# A nanobody against a CdiI immunity protein domain

Our target is a CdiI immunity protein domain-containing protein from Actinomycetes, and the sequence may represent just one domain of it.

Target sequence: MGVSSVALLDQWEQVIDFVEDSYHDNIDEYMYDLSVRDGIERRLARGAEPPWVAERLAELDARFRALLLPEPVRDDRPWWQAHIPAYAGADLAASLQVWYGVTVEVR

Starting nanobody: QVQLQESGGGLVQPGGSLRLSCAASGRIRKRASMSWFRQAPGKEREFVAVAILASGKVFYADSVQGRFTVSRDDAKNTVYLQMNSLKPEDTAVYYCAIHQGLNLDPEPDYWGQGTQVTVSS

The site is largely helical. One stretch of the target runs from Val6 to Phe18, another from Glu29 to Arg46, and loop residues such as Val3, Tyr23 and Asp25 complete the surface. Both chains are numbered sequentially, without an antibody numbering scheme.

Every structure and binding effect here is inferred by computation, not observed in an experiment. We compare each mutant with the parent sequence, meaning the best design so far. Edits are always to the binder.

## CDR3 and the charged contacts

Applied to this binder, Asn103 to Asp in CDR3 is predicted to be beneficial for binding. The asparagine hydrogen bonds to the backbone of target Ser35. Aspartate gives that up, still rests against Ser35 and Val36, and forms a salt bridge with Arg42, which probably explains the gain. Binder Phe47 also picks up target Ser4. We carry Asp103 forward.

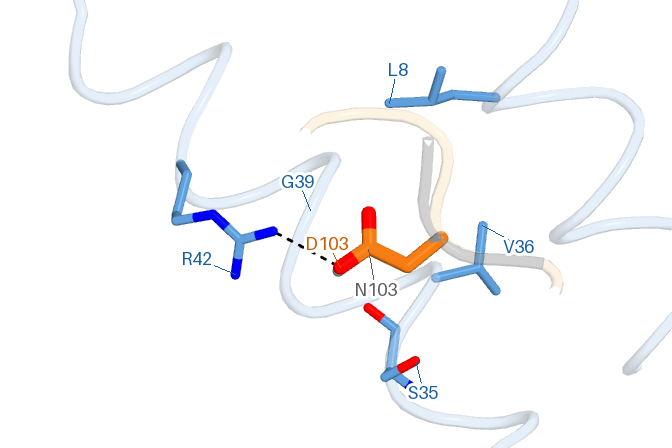
Asn103 to Asp near target Ser35, Val36 and Arg42, with the old side chain gray, the new one orange and target residues blue. Only one of the repeated predictions is pictured each time, with dashes for its possible hydrogen bonds; the text goes by what most predictions agree on, which may be fewer bonds.

Lys57 to Ser, in CDR2, makes predicted binding weaker. Lysine lies against target Asp10 and pairs with its charge. Serine, short and neutral, only grazes that residue, so the lost salt bridge is a likely cause. Lys57 stays.

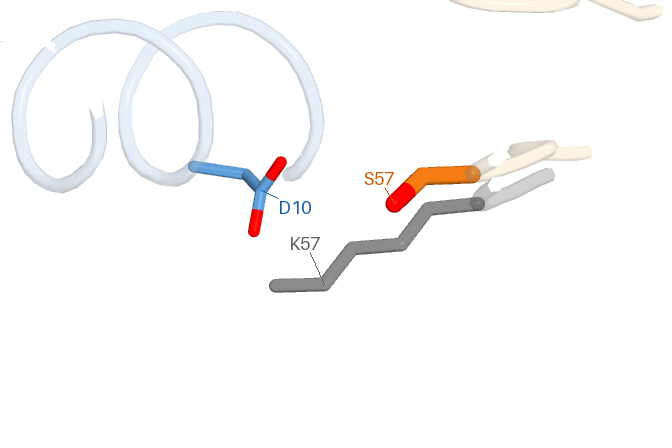
Lys57 to Ser beside target Asp10.

Our model estimates that Leu102 to Phe, in CDR3, boosts binding. Leucine touches target Gln11 and Asp33. The ring keeps those and adds Val15, Phe18 and Val36, apparently filling a hydrophobic space between the helices. Framework Glu46 also meets target Met1. Phe102 joins the parent sequence.

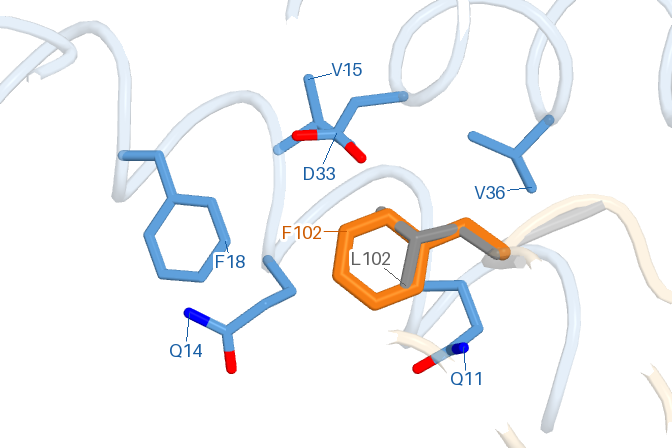
Leu102 to Phe among target Gln11, Val15, Phe18, Asp33 and Val36.

In CDR1, Arg31 to Ser is predicted to be roughly neutral for binding. Arginine forms salt bridges with target Asp25 and Asp33 and leans on Phe18, whereas serine just brushes Gln11 and Tyr32. The contacts don't explain why so much can go at so little cost. With no clear gain, we keep Arg31.

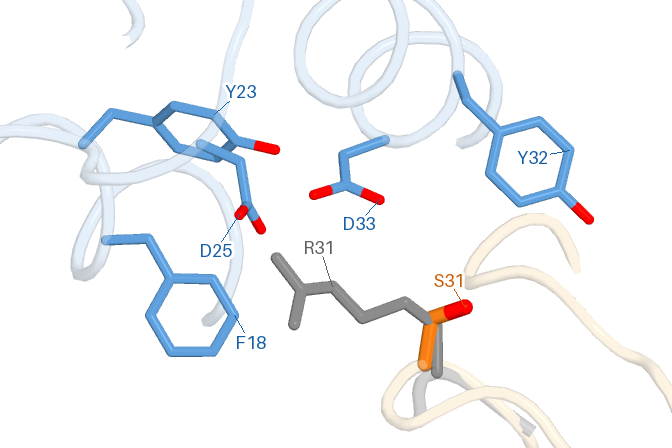
Arg31 to Ser near target Phe18, Asp25, Tyr32 and Asp33.

Changing Asp103 back to Asn makes computed binding much weaker. The backbone hydrogen bond to target Ser35 returns, but the Arg42 salt bridge goes, as does the contact between binder Glu46 and target Met1. The charge pair seems to be worth more than the hydrogen bond, and Asp103 remains.

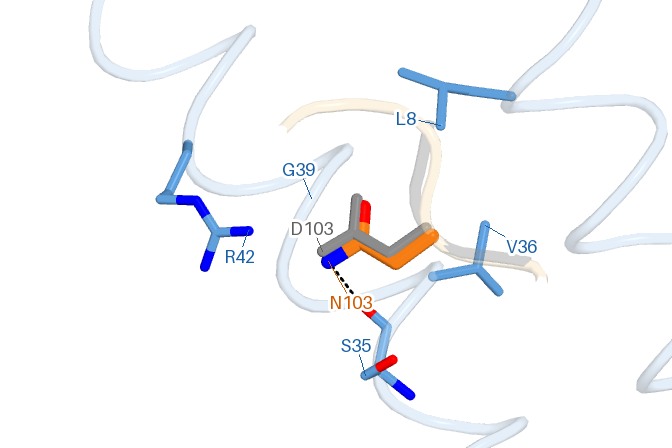
Asp103 to Asn near target Ser35, Val36 and Arg42.

## CDR2 and CDR3 along the helices

Our model estimates that Ala54 to Leu, in CDR2, improves binding. Alanine has no lasting contact with the target. Leucine reaches target Phe18, while binder Arg31 loses its own contact with that ring. An aliphatic side chain is plausibly the better cover for this nonpolar surface. Leu54 enters the parent sequence.

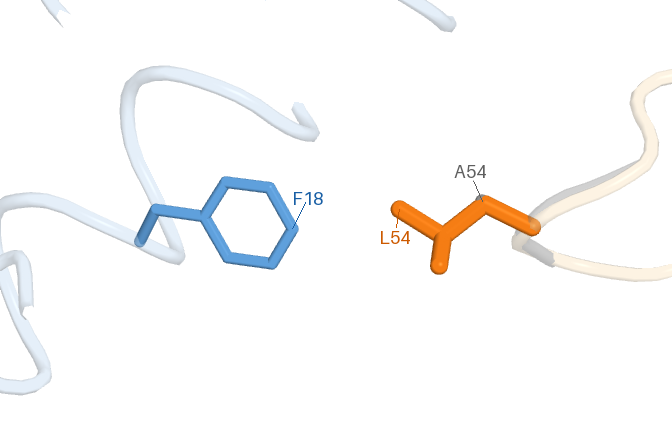
Ala54 to Leu beside target Phe18.

Applied to this new parent, Leu104 to Ile in CDR3 is predicted to be highly detrimental. Leucine nestles against target Val3, Leu8 and Gln11, and isoleucine retains only Leu8. Binder Phe47 also loses target Gly2, and binder Val50 loses Val3. These side chains are isomers, so the issue is probably shape: isoleucine branches closer to the backbone. We keep Leu104.

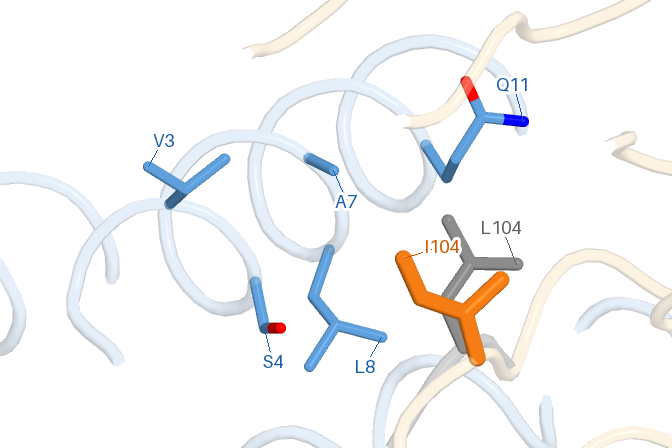
Leu104 to Ile near target Val3, Leu8 and Gln11.

Asp103 to Asn, now with Leu54 present, makes predicted binding weaker. Again the salt bridge to target Arg42 is traded for a hydrogen bond to the Ser35 backbone. The penalty is smaller this time but points the same way, so Asp103 stays.

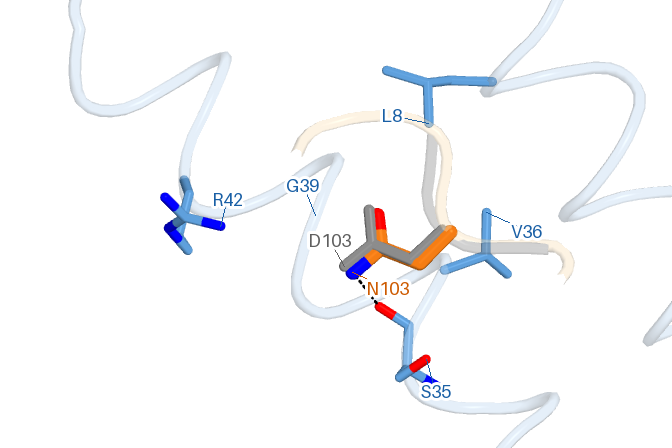
Asp103 to Asn with target Ser35, Val36 and Arg42.

Our model estimates that Ser55 to Gly, in CDR2, diminishes binding. Serine only skims target Gln14, and glycine makes no persistent contact. So small a change hardly explains the result, although glycine may loosen the loop. Ser55 is retained.

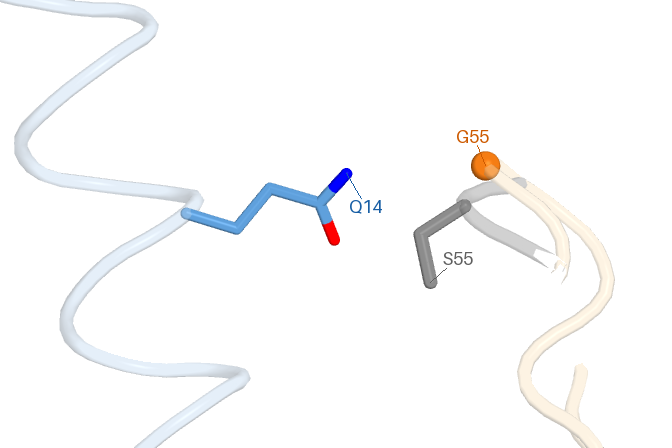
Ser55 to Gly beside target Gln14.

Phe59 to Ile, also in CDR2, is predicted to be detrimental to binding. The ring lies across target Val6, Ala7 and Asp10, and isoleucine no longer reaches Asp10. Binder Phe37 gains contact with target Gly2, and binder Asp105 with Arg43, but these apparently fail to make up for the reduced coverage. Phe59 stays.

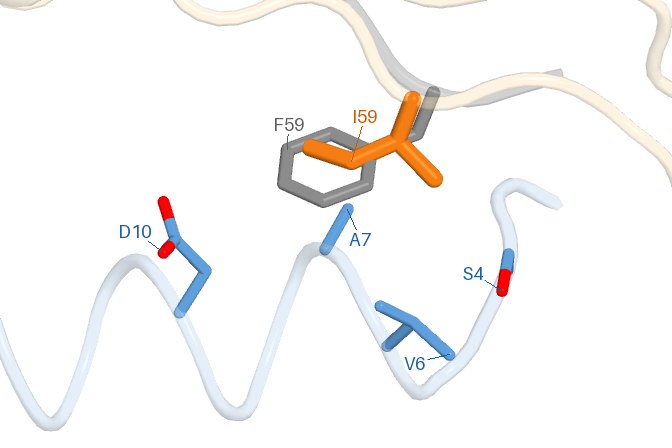
Phe59 to Ile over target Val6, Ala7 and Asp10.

## Around target Tyr32 and Asp33

Arg31 to Ile makes predicted binding far weaker. In the current parent, arginine hydrogen bonds to target Tyr23 and bridges to Asp25 and Asp33. The mutant cannot be placed on the target with confidence, so we have no new contacts to read. A branched, nonpolar side chain may sit poorly in this acidic patch. We keep Arg31.

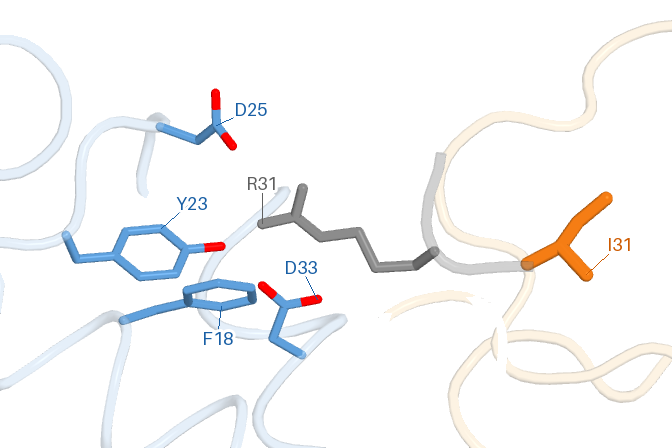
Arg31 to Ile near target Tyr23, Asp25 and Asp33.

Our model estimates that Gly101 to Gln, in CDR3, sharply diminishes binding. Glycine scarcely meets target Tyr32, and glutamine settles against it. But CDR1 suffers: binder Arg29 loses its salt bridge to target Glu29, and Arg31 loses its hydrogen bond to Tyr23 and its packing against Asp33. The added bulk seems to disturb its neighbors, and the edit is dropped.

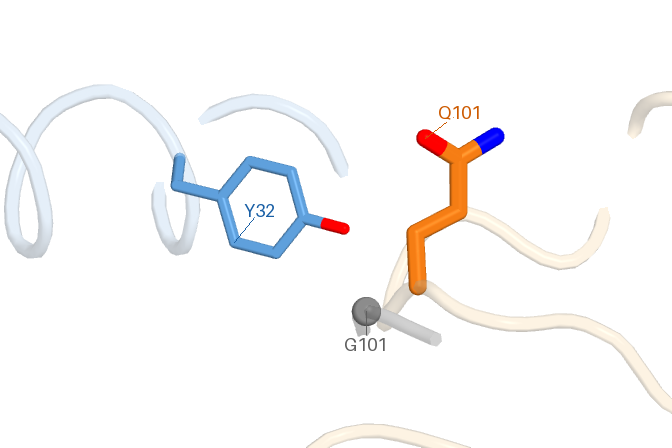
Gly101 to Gln beside target Tyr32.

Gly101 to Met is predicted to be detrimental too, though less severely. Methionine also rests on target Tyr32, while binder Arg31 again loses Tyr23 and Phe102 loses Val36. With both a polar and a nonpolar replacement faring worse, we infer that there is little room here, or that the loop needs glycine's flexibility. Gly101 stays.

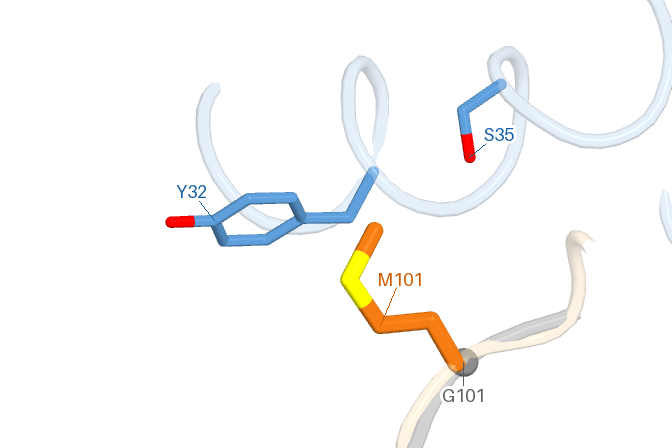
Gly101 to Met near target Tyr32 and Ser35.

## Side chains across the CDR loops

Phe59 to Asp makes computed binding weaker. Aspartate gains a hydrogen bond to target Ser4 and still touches Val6, but gives up Ala7 and Asp10. Like isoleucine, it covers less of the helix than the ring does, and its charge may be unwelcome near Asp10. We keep Phe59.

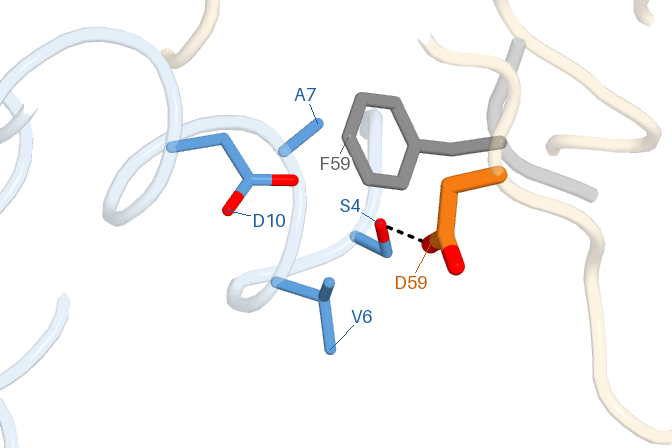
Phe59 to Asp near target Ser4, Val6, Ala7 and Asp10.

Our model estimates that Arg31 to Trp greatly diminishes binding. Tryptophan spreads over target Gln11, Gln14, Val15, Phe18, Tyr32, Asp33 and Val36, and hydrogen bonds to Asp33, but arginine's salt bridges are gone and the whole nanobody shifts. Binder Lys30 gains target Asp33, Ser55 gains Asp10 and Phe102 gains Leu8, while Arg29 loses Glu29, Phe47 loses Gly2 and Val50 loses Val3. The large ring seems to win its contacts at the expense of the overall fit. Arg31 remains.

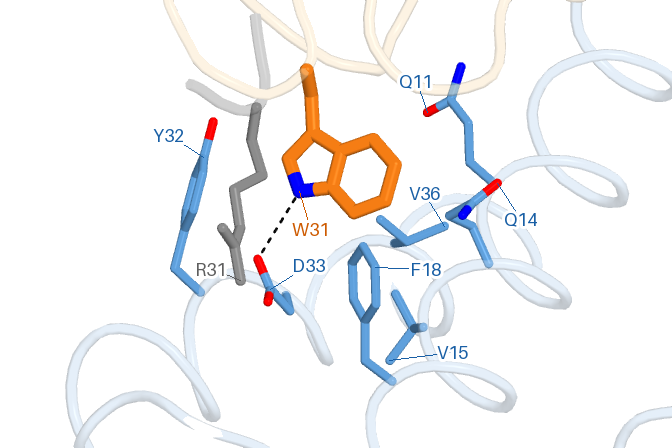
Arg31 to Trp among target Gln11, Val15, Phe18, Tyr32, Asp33 and Val36.

Applied to the same parent, Arg31 to Gln is predicted to be detrimental to binding. Glutamine hydrogen bonds to target Glu29 and Asp33, in place of arginine's salt bridges and its bond to Tyr23. Lost charge may contribute, but it can't be the full explanation, since serine was tolerated before Leu54 arrived. The parent sequence is unchanged.

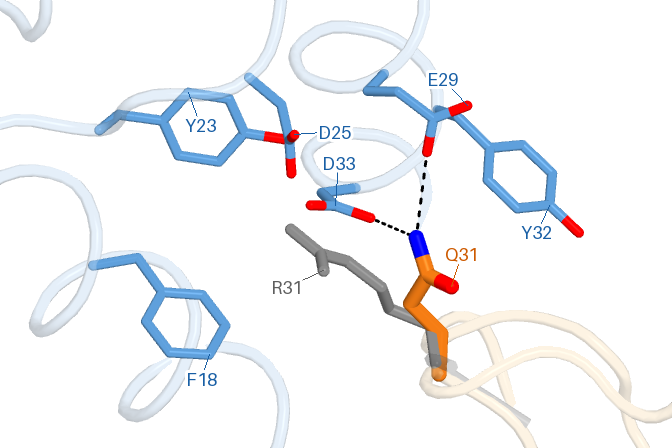
Arg31 to Gln near target Tyr23, Asp25, Glu29 and Asp33.

Arg31 to Pro makes predicted binding far weaker. The modelled placement is unreliable, so we can't say what replaces the bonds to target Tyr23, Asp25 and Asp33. Proline has no side-chain group to make them and may distort CDR1. Across this position, polar replacements fare better than nonpolar ones. Arg31 stays.

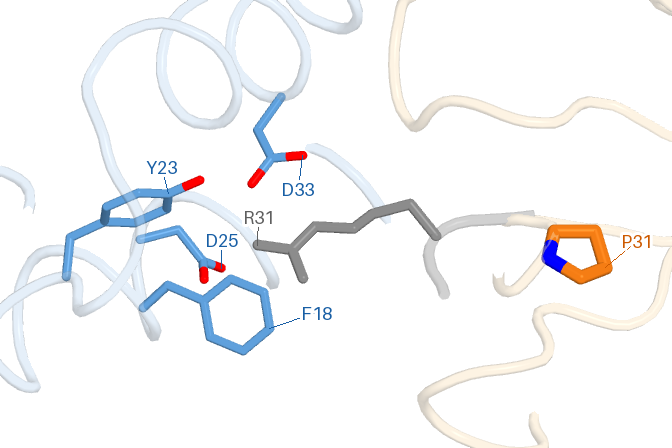
Arg31 to Pro, laid onto the earlier design's pose, near target Tyr23, Asp25 and Asp33.

Our model estimates that Asp105 to Asn, in CDR3, strongly diminishes binding. Aspartate sits against target Gly39 and forms salt bridges with Arg42, Arg43 and Arg46. Asparagine touches Leu8 and Gly39 and hydrogen bonds to Arg43 and the Gly39 backbone. Since the shape hardly changes, the missing charge is the likely cause. We keep Asp105.

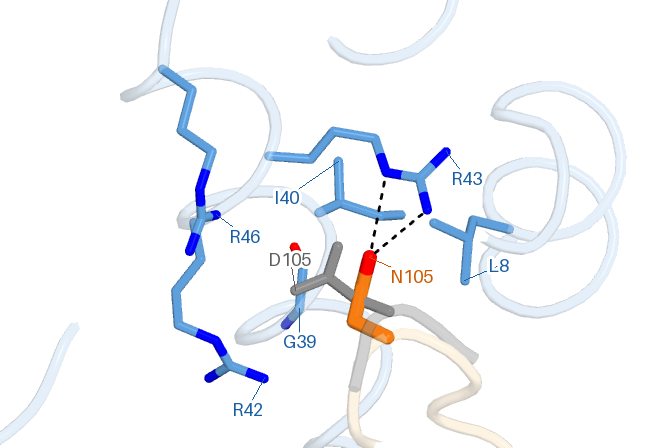
Asp105 to Asn near target Gly39, Arg42, Arg43 and Arg46.

## The whole interface

The best design carries Ala54 to Leu, Leu102 to Phe and Asn103 to Asp. It is predicted to bind far better than the starting nanobody, and its interface is modelled with confidence.

Final sequence: QVQLQESGGGLVQPGGSLRLSCAASGRIRKRASMSWFRQAPGKEREFVAVAILLSGKVFYADSVQGRFTVSRDDAKNTVYLQMNSLKPEDTAVYYCAIHQGFDLDPEPDYWGQGTQVTVSS

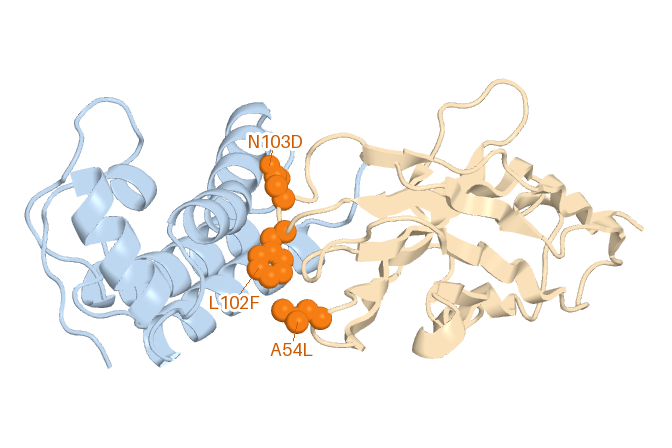
The final complex, with the target pale blue, the binder pale orange and side chains that differ from the start as orange spheres.

So what does this target want? The predictions favor a CDR3 with negative charge at binder positions 103 and 105, facing target Arg42, Arg43 and Arg46. Beside those, they favor well-fitted hydrophobic side chains: phenylalanine at 102 between the helices, and leucine at 104 against Val3 and Leu8.

In CDR2, they favor leucine at 54 on target Phe18, serine at 55, a positive lysine at 57 for Asp10, and a broad ring at 59 over Val6 and Ala7. In CDR1, position 31 does best when polar: arginine pairs with target Asp25 and Asp33, though serine did about as well in an earlier parent. Binder Arg29, Phe47 and Val50 also contribute contacts but were never edited.

The predictions argue against neutralizing the CDR3 aspartates, shrinking 55, 57 or 59, putting isoleucine at 104, adding bulk at Gly101, and placing nonpolar side chains at 31. In these models, a new contact tends to pay off only when the surrounding fit and charge pairs survive.